User: What chemical problem does this site on a PadR family transcriptional regulator from the Terrabacteria group pose for my 89-residue minibinder?

Target: MAKLSPYETGELTDSIFFTLLVLIEPIHGYMIMQKVAEITNNSVIIGPATMYTTLGKMVGAGWIEEKEVDNSKKEYHITPKGEEILNRNLQQRQFLVDVAKRFLGGDLNG

Starting binder: HPELDALQAEFARIMARMNAVINGFLRRAARIKRFIRRNARDGRRSRRGRRALRALNERRMAVWDEFPEELDPVRIRIEAIEAELARLQ

Predicted structure:
Amino acid sequence: MAKLSPYETGELTDSIFFTLLVLIEPIHGYMIMQKVAEITNNSVIIGPATMYTTLGKMVGAGWIEEKEVDNSKKEYHITPKGEEILNRNLQQRQFLVDVAKRFLGGDLNG
Amino acid sequence: HPELDALQAEFARIMARMNAVINGFLRRAARIKRFIRRNARDGRRSRRGRRALRALNERRMAVWDEFPEELDPVRIRIEAIEAELARLQ
Repeated sequence: MAKLSPYETGELTDSIFFTLLVLIEPIHGYMIMQKVAEITNNSVIIGPATMYTTLGKMVGAGWIEEKEVDNSKKEYHITPKGEEILNRNLQQRQFLVDVAKRFLGGDLNG
Repeated sequence: HPELDALQAEFARIMARMNAVINGFLRRAARIKRFIRRNARDGRRSRRGRRALRALNERRMAVWDEFPEELDPVRIRIEAIEAELARLQ
């Protein structure tokens, strides 16, 4: 039984979502882990090995690009394809919020 | 396939070492951050702490960049063997 990965479906895990989000600006791979933890108040923590494999898969999917700067330092940046995927997932998450608010706002009690 | 098994074990060992080394730096960084918070009213100590934290982070970034040099050749060889095995089916 094959399960489709986020890189096949475009349906992002939280880790991938926030990684794409922080890569709207180019940053070094180590800083991605720090920035994701910071903006999520530590609710999303990505370990070093996981960050390595995730970045490799995102580059392979064409969602981010890798650029070598300053003697082998590697920076990453979202691509137009990655922006499209990010925006699609943002809309999906906003839809969930909108639906949930209707239920929590009371109409199902009627 | 003994070669693939050996390569996967080597890859896992390098990944485990990367996690241990980088997480060790995170613990040191947390210690420096606590020092900065405890000395928030002492401008000299707070600045010294922030300089130490920046230096540690620069070292962490350099160490982080070195691990792909070890990991990539092993991963590439694993991928090549896996692709060859898939073609034989």

Expert: The binder must cover a largely nonpolar patch, including target Tyr30, Pro48, Ala49 and Tyr52, while accommodating polar neighbors such as His28 and Lys73. It approaches with two helices. All structures and effects described here are computed predictions, not measurements.

User: Binder Asp65, in helix 2, touches and hydrogen-bonds to target His28. Should I expect D65I to leave binding intact, or change it?

Expert: Expect a large change for the worse. The binder no longer has a reliably predicted position on the target. Isoleucine cannot replace the hydrogen bond and probably suits this polar edge poorly.

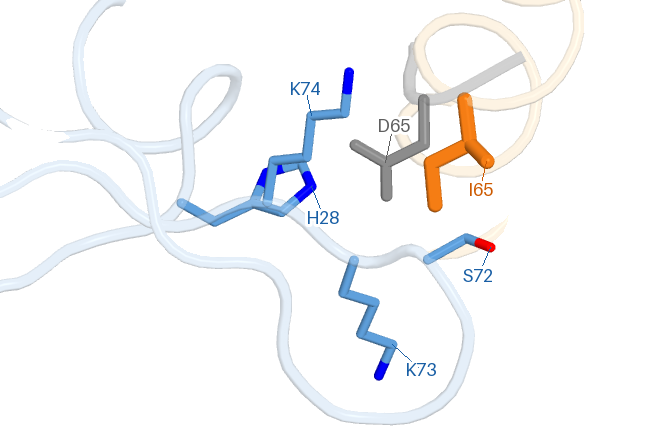
D65I laid onto the earlier design's pose, with the old side chain gray, the new one orange, and target His28, Ser72, Lys73 and Lys74 blue. Throughout, dashed lines are the polar contacts of just the one model drawn; a bond that most other predictions lack is treated as absent in the text.

User: Binder Lys33, in helix 1, makes no consistent target contact. Is K33R likely to make the binder stickier?

Expert: No, predicted binding is essentially unchanged. Arginine keeps the charge and likewise finds no lasting partner.

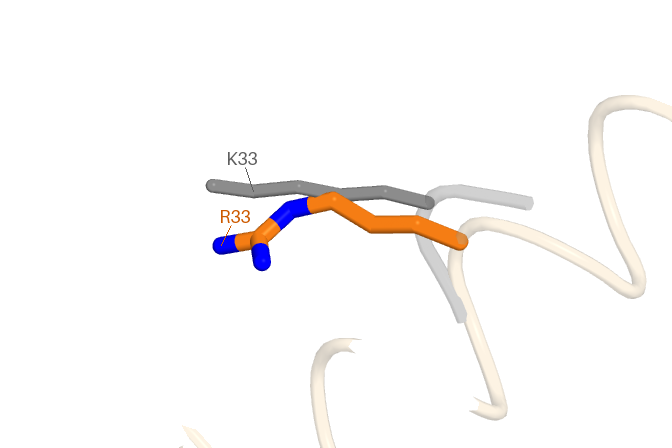
K33R, with no target residue close enough to draw.

User: Binder Asn19, in helix 1, rests on target Ala49 and hydrogen-bonds to its backbone. Does the binder bind better with N19I?

Expert: No, it is predicted to bind far worse, with no dependable bound arrangement. The backbone hydrogen bond may hold helix 1 in register, which a hydrocarbon side chain cannot do in the same way.

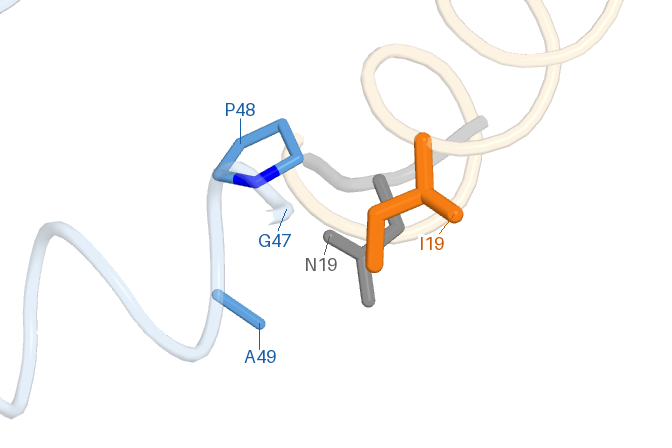
N19I beside target Gly47, Pro48 and Ala49.

User: Binder Arg60, in helix 2, lies against target Tyr30 and hydrogen-bonds to it. How would binding shift with R60W?

Expert: It is not expected to shift. Tryptophan still touches target Tyr30 without the hydrogen bond, suggesting that bond is dispensable.

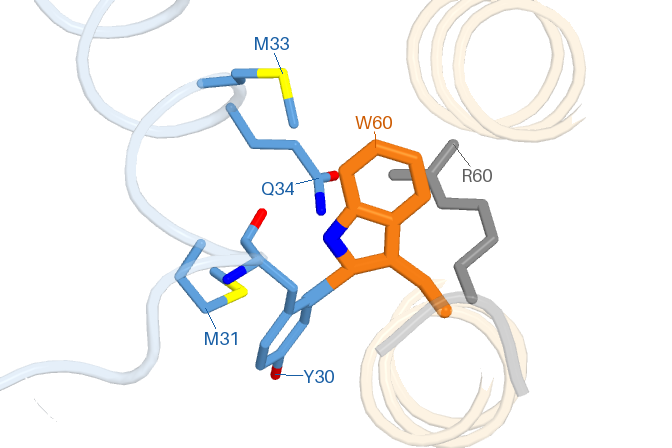
R60W beside target Tyr30, Met31, Met33 and Gln34.

User: Binder Phe11, in helix 1, contacts target Tyr52. Would the F11I variant be a stronger or weaker candidate?

Expert: Much weaker, the prediction suggests, and no convincing complex forms. Isoleucine branches close to the backbone, which may disturb the helix or its packing.

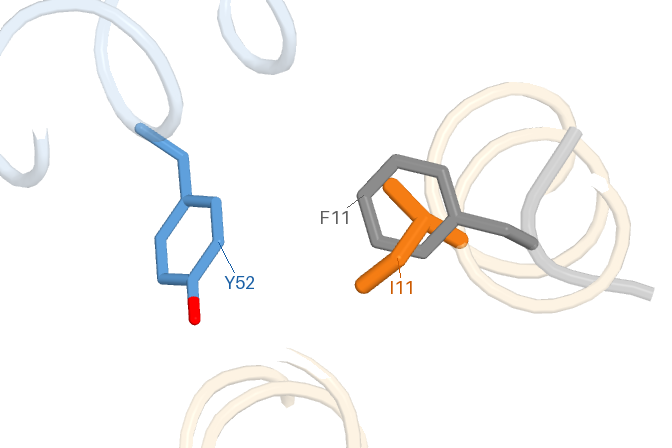
F11I beside target Tyr52.

User: Binder Ile22, in helix 1, sits against target Pro48. Explain whether I22L gains or loses affinity compared with the best design so far.

Expert: It gains predicted affinity and is carried forward. Leucine still meets target Pro48, and binder Trp64 now reaches target Tyr52. Moving the branch away from the backbone probably suits the helix and lets the nonpolar surfaces settle together.

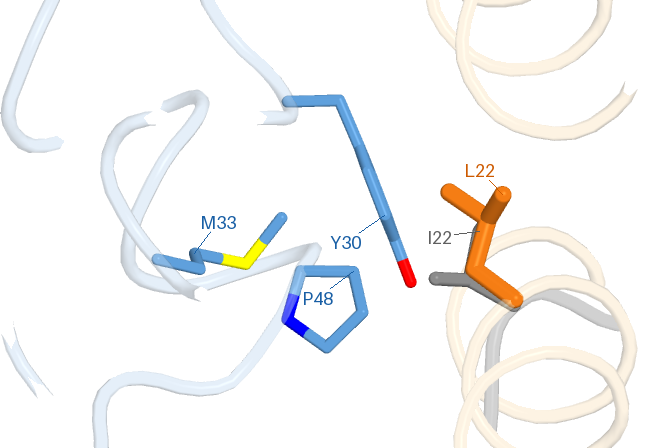
I22L beside target Tyr30, Met33 and Pro48.

User: Binder Trp64, in helix 2, nestles among target His28, Gly29, Tyr30, Met33, Pro48, Met51 and Tyr52. Should I expect W64L to leave binding intact?

Expert: No, modelled binding becomes far worse, and the binder's placement is uncertain. Leucine is probably too small to fill the space that the broad aromatic ring occupies.

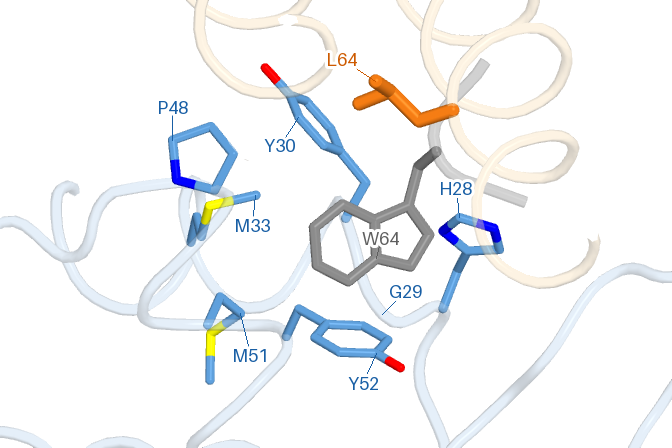
W64L laid onto the earlier design's pose, among target His28, Gly29, Tyr30, Met33, Pro48, Met51 and Tyr52.

User: Binder Met18, in helix 1, touches target Pro48, Ala49 and Tyr52. Is M18E likely to make the binder stickier?

Expert: No, it is predicted to be far less sticky, with no well-defined docking. Burying a carboxylate against this nonpolar patch probably strips away its water without supplying a compensating charge.

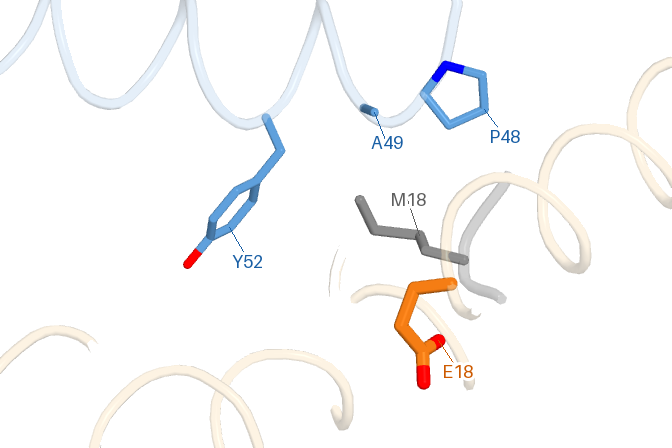
M18E beside target Pro48, Ala49 and Tyr52.

User: Binder Arg60 still touches and hydrogen-bonds to target Tyr30. Does the binder bind better with R60Y?

Expert: No, computed binding is about the same, so arginine stays. Tyrosine contacts target Tyr30 and Met33, while binder Asn57 gains hydrogen bonds to target Tyr30 and Gln34. These additions bring no evident benefit.

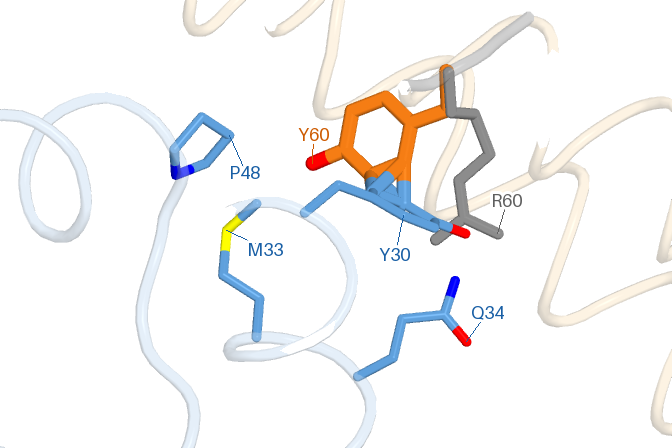
R60Y beside target Tyr30, Met33, Gln34 and Pro48.

User: Binder Pro68, in helix 2, leans on target Tyr52. How would binding shift with P68Q?

Expert: It is predicted to strengthen greatly, making this the best design so far. Glutamine keeps that contact and hydrogen-bonds to target Tyr76, while binder Glu69 gains a hydrogen bond to target Ser72. Both the new bonds and the removal of a helix-distorting proline may help; this variant cannot separate them.

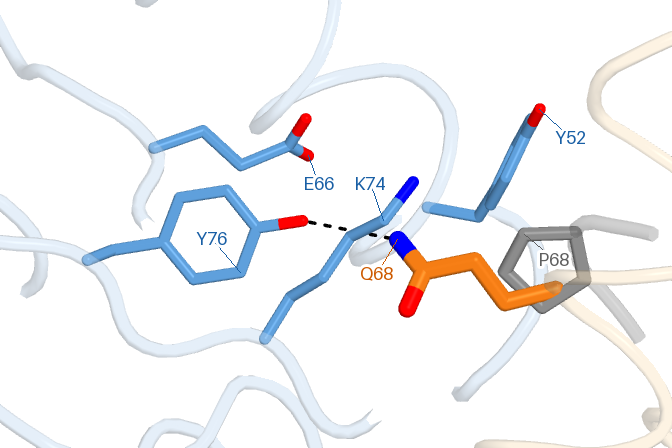
P68Q beside target Tyr52, Glu66, Lys74 and Tyr76.

User: Binder Arg75, in helix 2, lies along target Tyr52 and hydrogen-bonds to it. Would R75H make a stronger or weaker candidate?

Expert: Neither; it seems equivalent in the prediction and is not kept. Histidine only grazes target Tyr52, so arginine's interactions appear to add little.

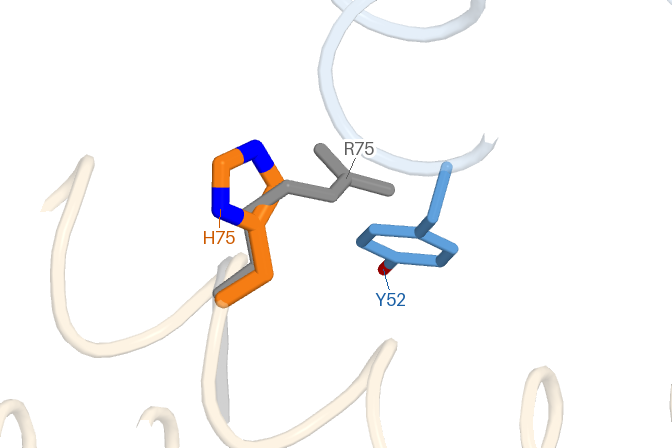
R75H beside target Tyr52.

User: R60G removes the binder side chain that contacts and hydrogen-bonds to target Tyr30. Does this variant gain or lose affinity?

Expert: It gains predicted affinity and is carried forward. Glycine hardly reaches target Tyr30, but binder Phe25 now meets that ring. Binder Asn23 touches target Pro48, and binder Met18 trades target Ala49 for Tyr52. Since arginine, tryptophan and tyrosine perform alike here, removing bulk may let helix 1 sit more snugly.

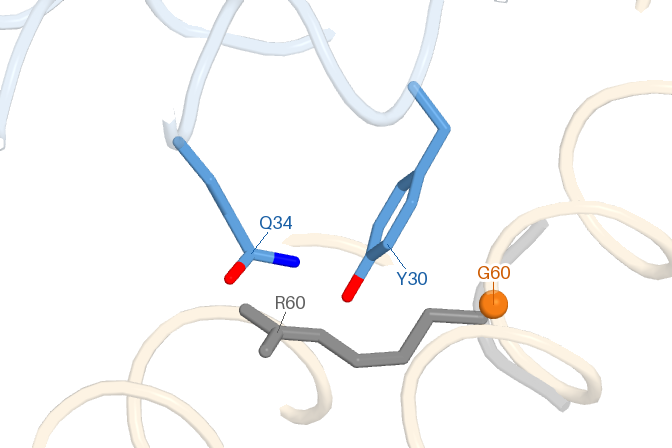
R60G beside target Tyr30 and Gln34.

User: Binder Trp64 now touches target Leu55 as well as its earlier partners. Should I expect W64Y to leave binding intact, or change it?

Expert: Expect it to stay intact, though tryptophan is retained. Tyrosine keeps contact with target His28, Gly29, Tyr30 and Met33 but loses Pro48, Met51, Tyr52 and Leu55. Given the leucine result, an aromatic ring may be what matters, although that mutation comes in an earlier design.

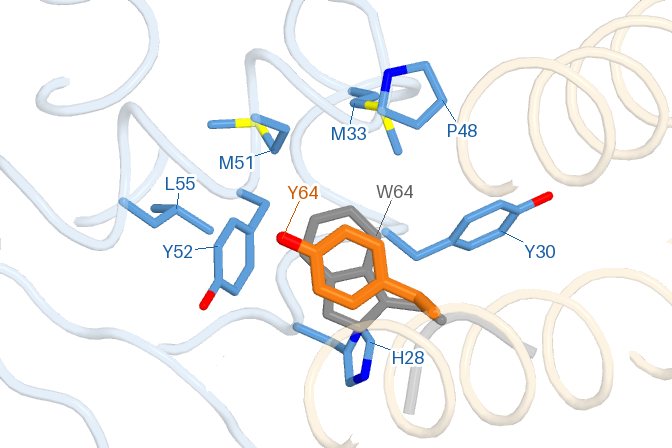
W64Y among target His28, Tyr30, Met33, Pro48, Met51, Tyr52 and Leu55.

User: Binder Glu69, in helix 2, hydrogen-bonds to target Ser72. Is E69Q likely to make the binder stickier?

Expert: No, modelled binding is about the same, and glutamate stays. Glutamine preserves the bond, so the charge seems unnecessary. The salt bridge from binder Glu58 to target Lys73 disappears without apparent cost.

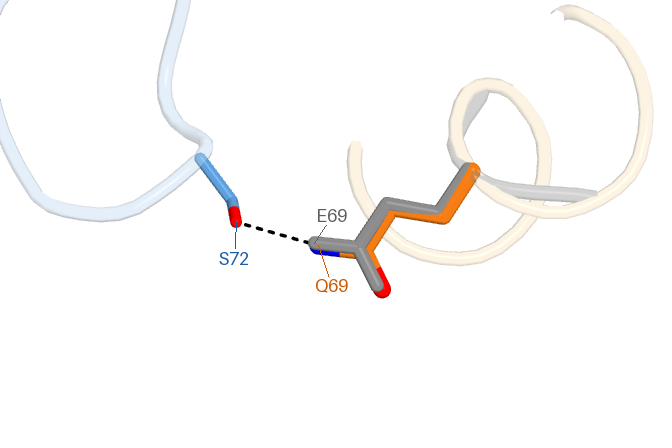
E69Q beside target Ser72.

User: Binder Leu71, in helix 2, rests against target Tyr52. Does the binder bind better with L71V?

Expert: No, it is predicted to bind about equally, so leucine stays. Valine still reaches target Tyr52, suggesting a smaller nonpolar group suffices. Binder Glu58 again loses its salt bridge.

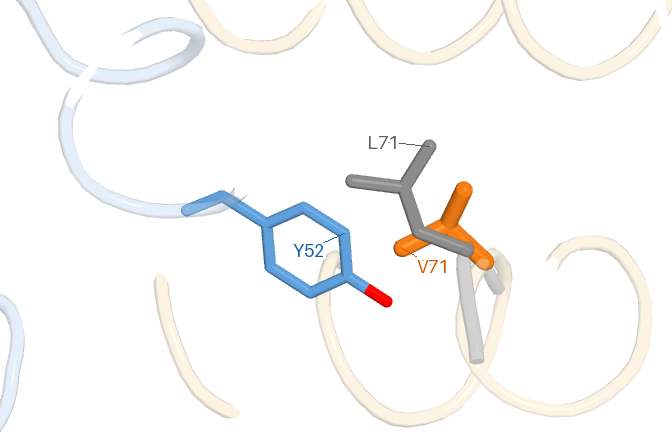
L71V beside target Tyr52.

User: Binder Phe11 still contacts target Tyr52. How would binding shift with F11L?

Expert: No real shift is predicted, and phenylalanine stays. Leucine has no persistent target contact, so losing the ring's contact is unlikely to explain the F11I result alone. Isoleucine's shape is a plausible cause, though the intervening mutations may also make this design more tolerant.

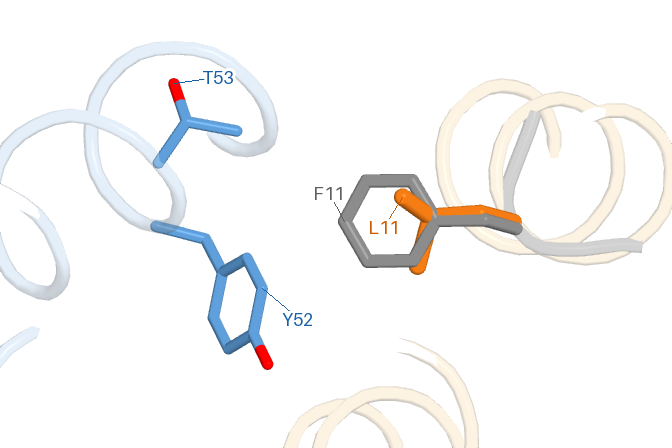
F11L beside target Tyr52 and Thr53.

User: Which design is best overall?

Expert: The I22L+P68Q+R60G variant has a confidently modelled interface and is predicted to bind far better than the starting design.

Final binder: HPELDALQAEFARIMARMNAVLNGFLRRAARIKRFIRRNARDGRRSRRGRRALRALNERGMAVWDEFQEELDPVRIRIEAIEAELARLQ

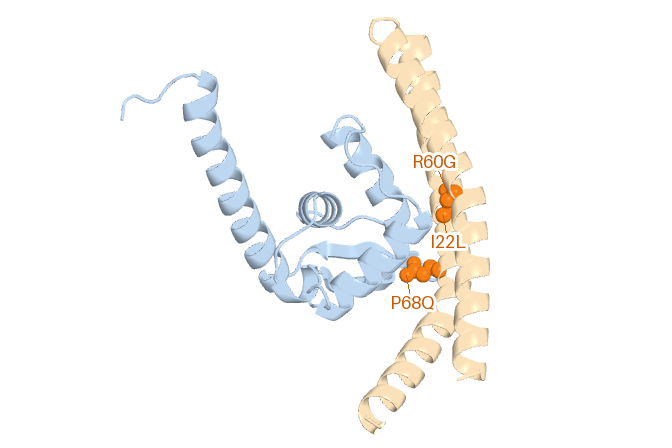
The final complex, with the target pale blue, the binder pale orange, and side chains that differ from the start as orange spheres.

User: What does this target want from a binder?

Expert: The predictions favor a nonpolar center over target Tyr30, Pro48 and Tyr52, built from an aromatic ring at binder position 64, leucine at 22 and an uncharged, nonpolar side chain like methionine at 18. Around it, they favor hydrogen bonds from binder Asn19 to the target Ala49 backbone, binder Asp65 to target His28, and binder Gln68 to target Tyr76 and, in the final design, Glu66. Glycine is preferred over arginine at binder position 60, while 69, 71 and 75 tolerate the substitutions tried.

On the binder, the predictions argue against isoleucine at 11, 19 or 65, a negative charge at 18, leucine at 64 and proline at 68. They also suggest that a close fit matters more than simply adding contacts.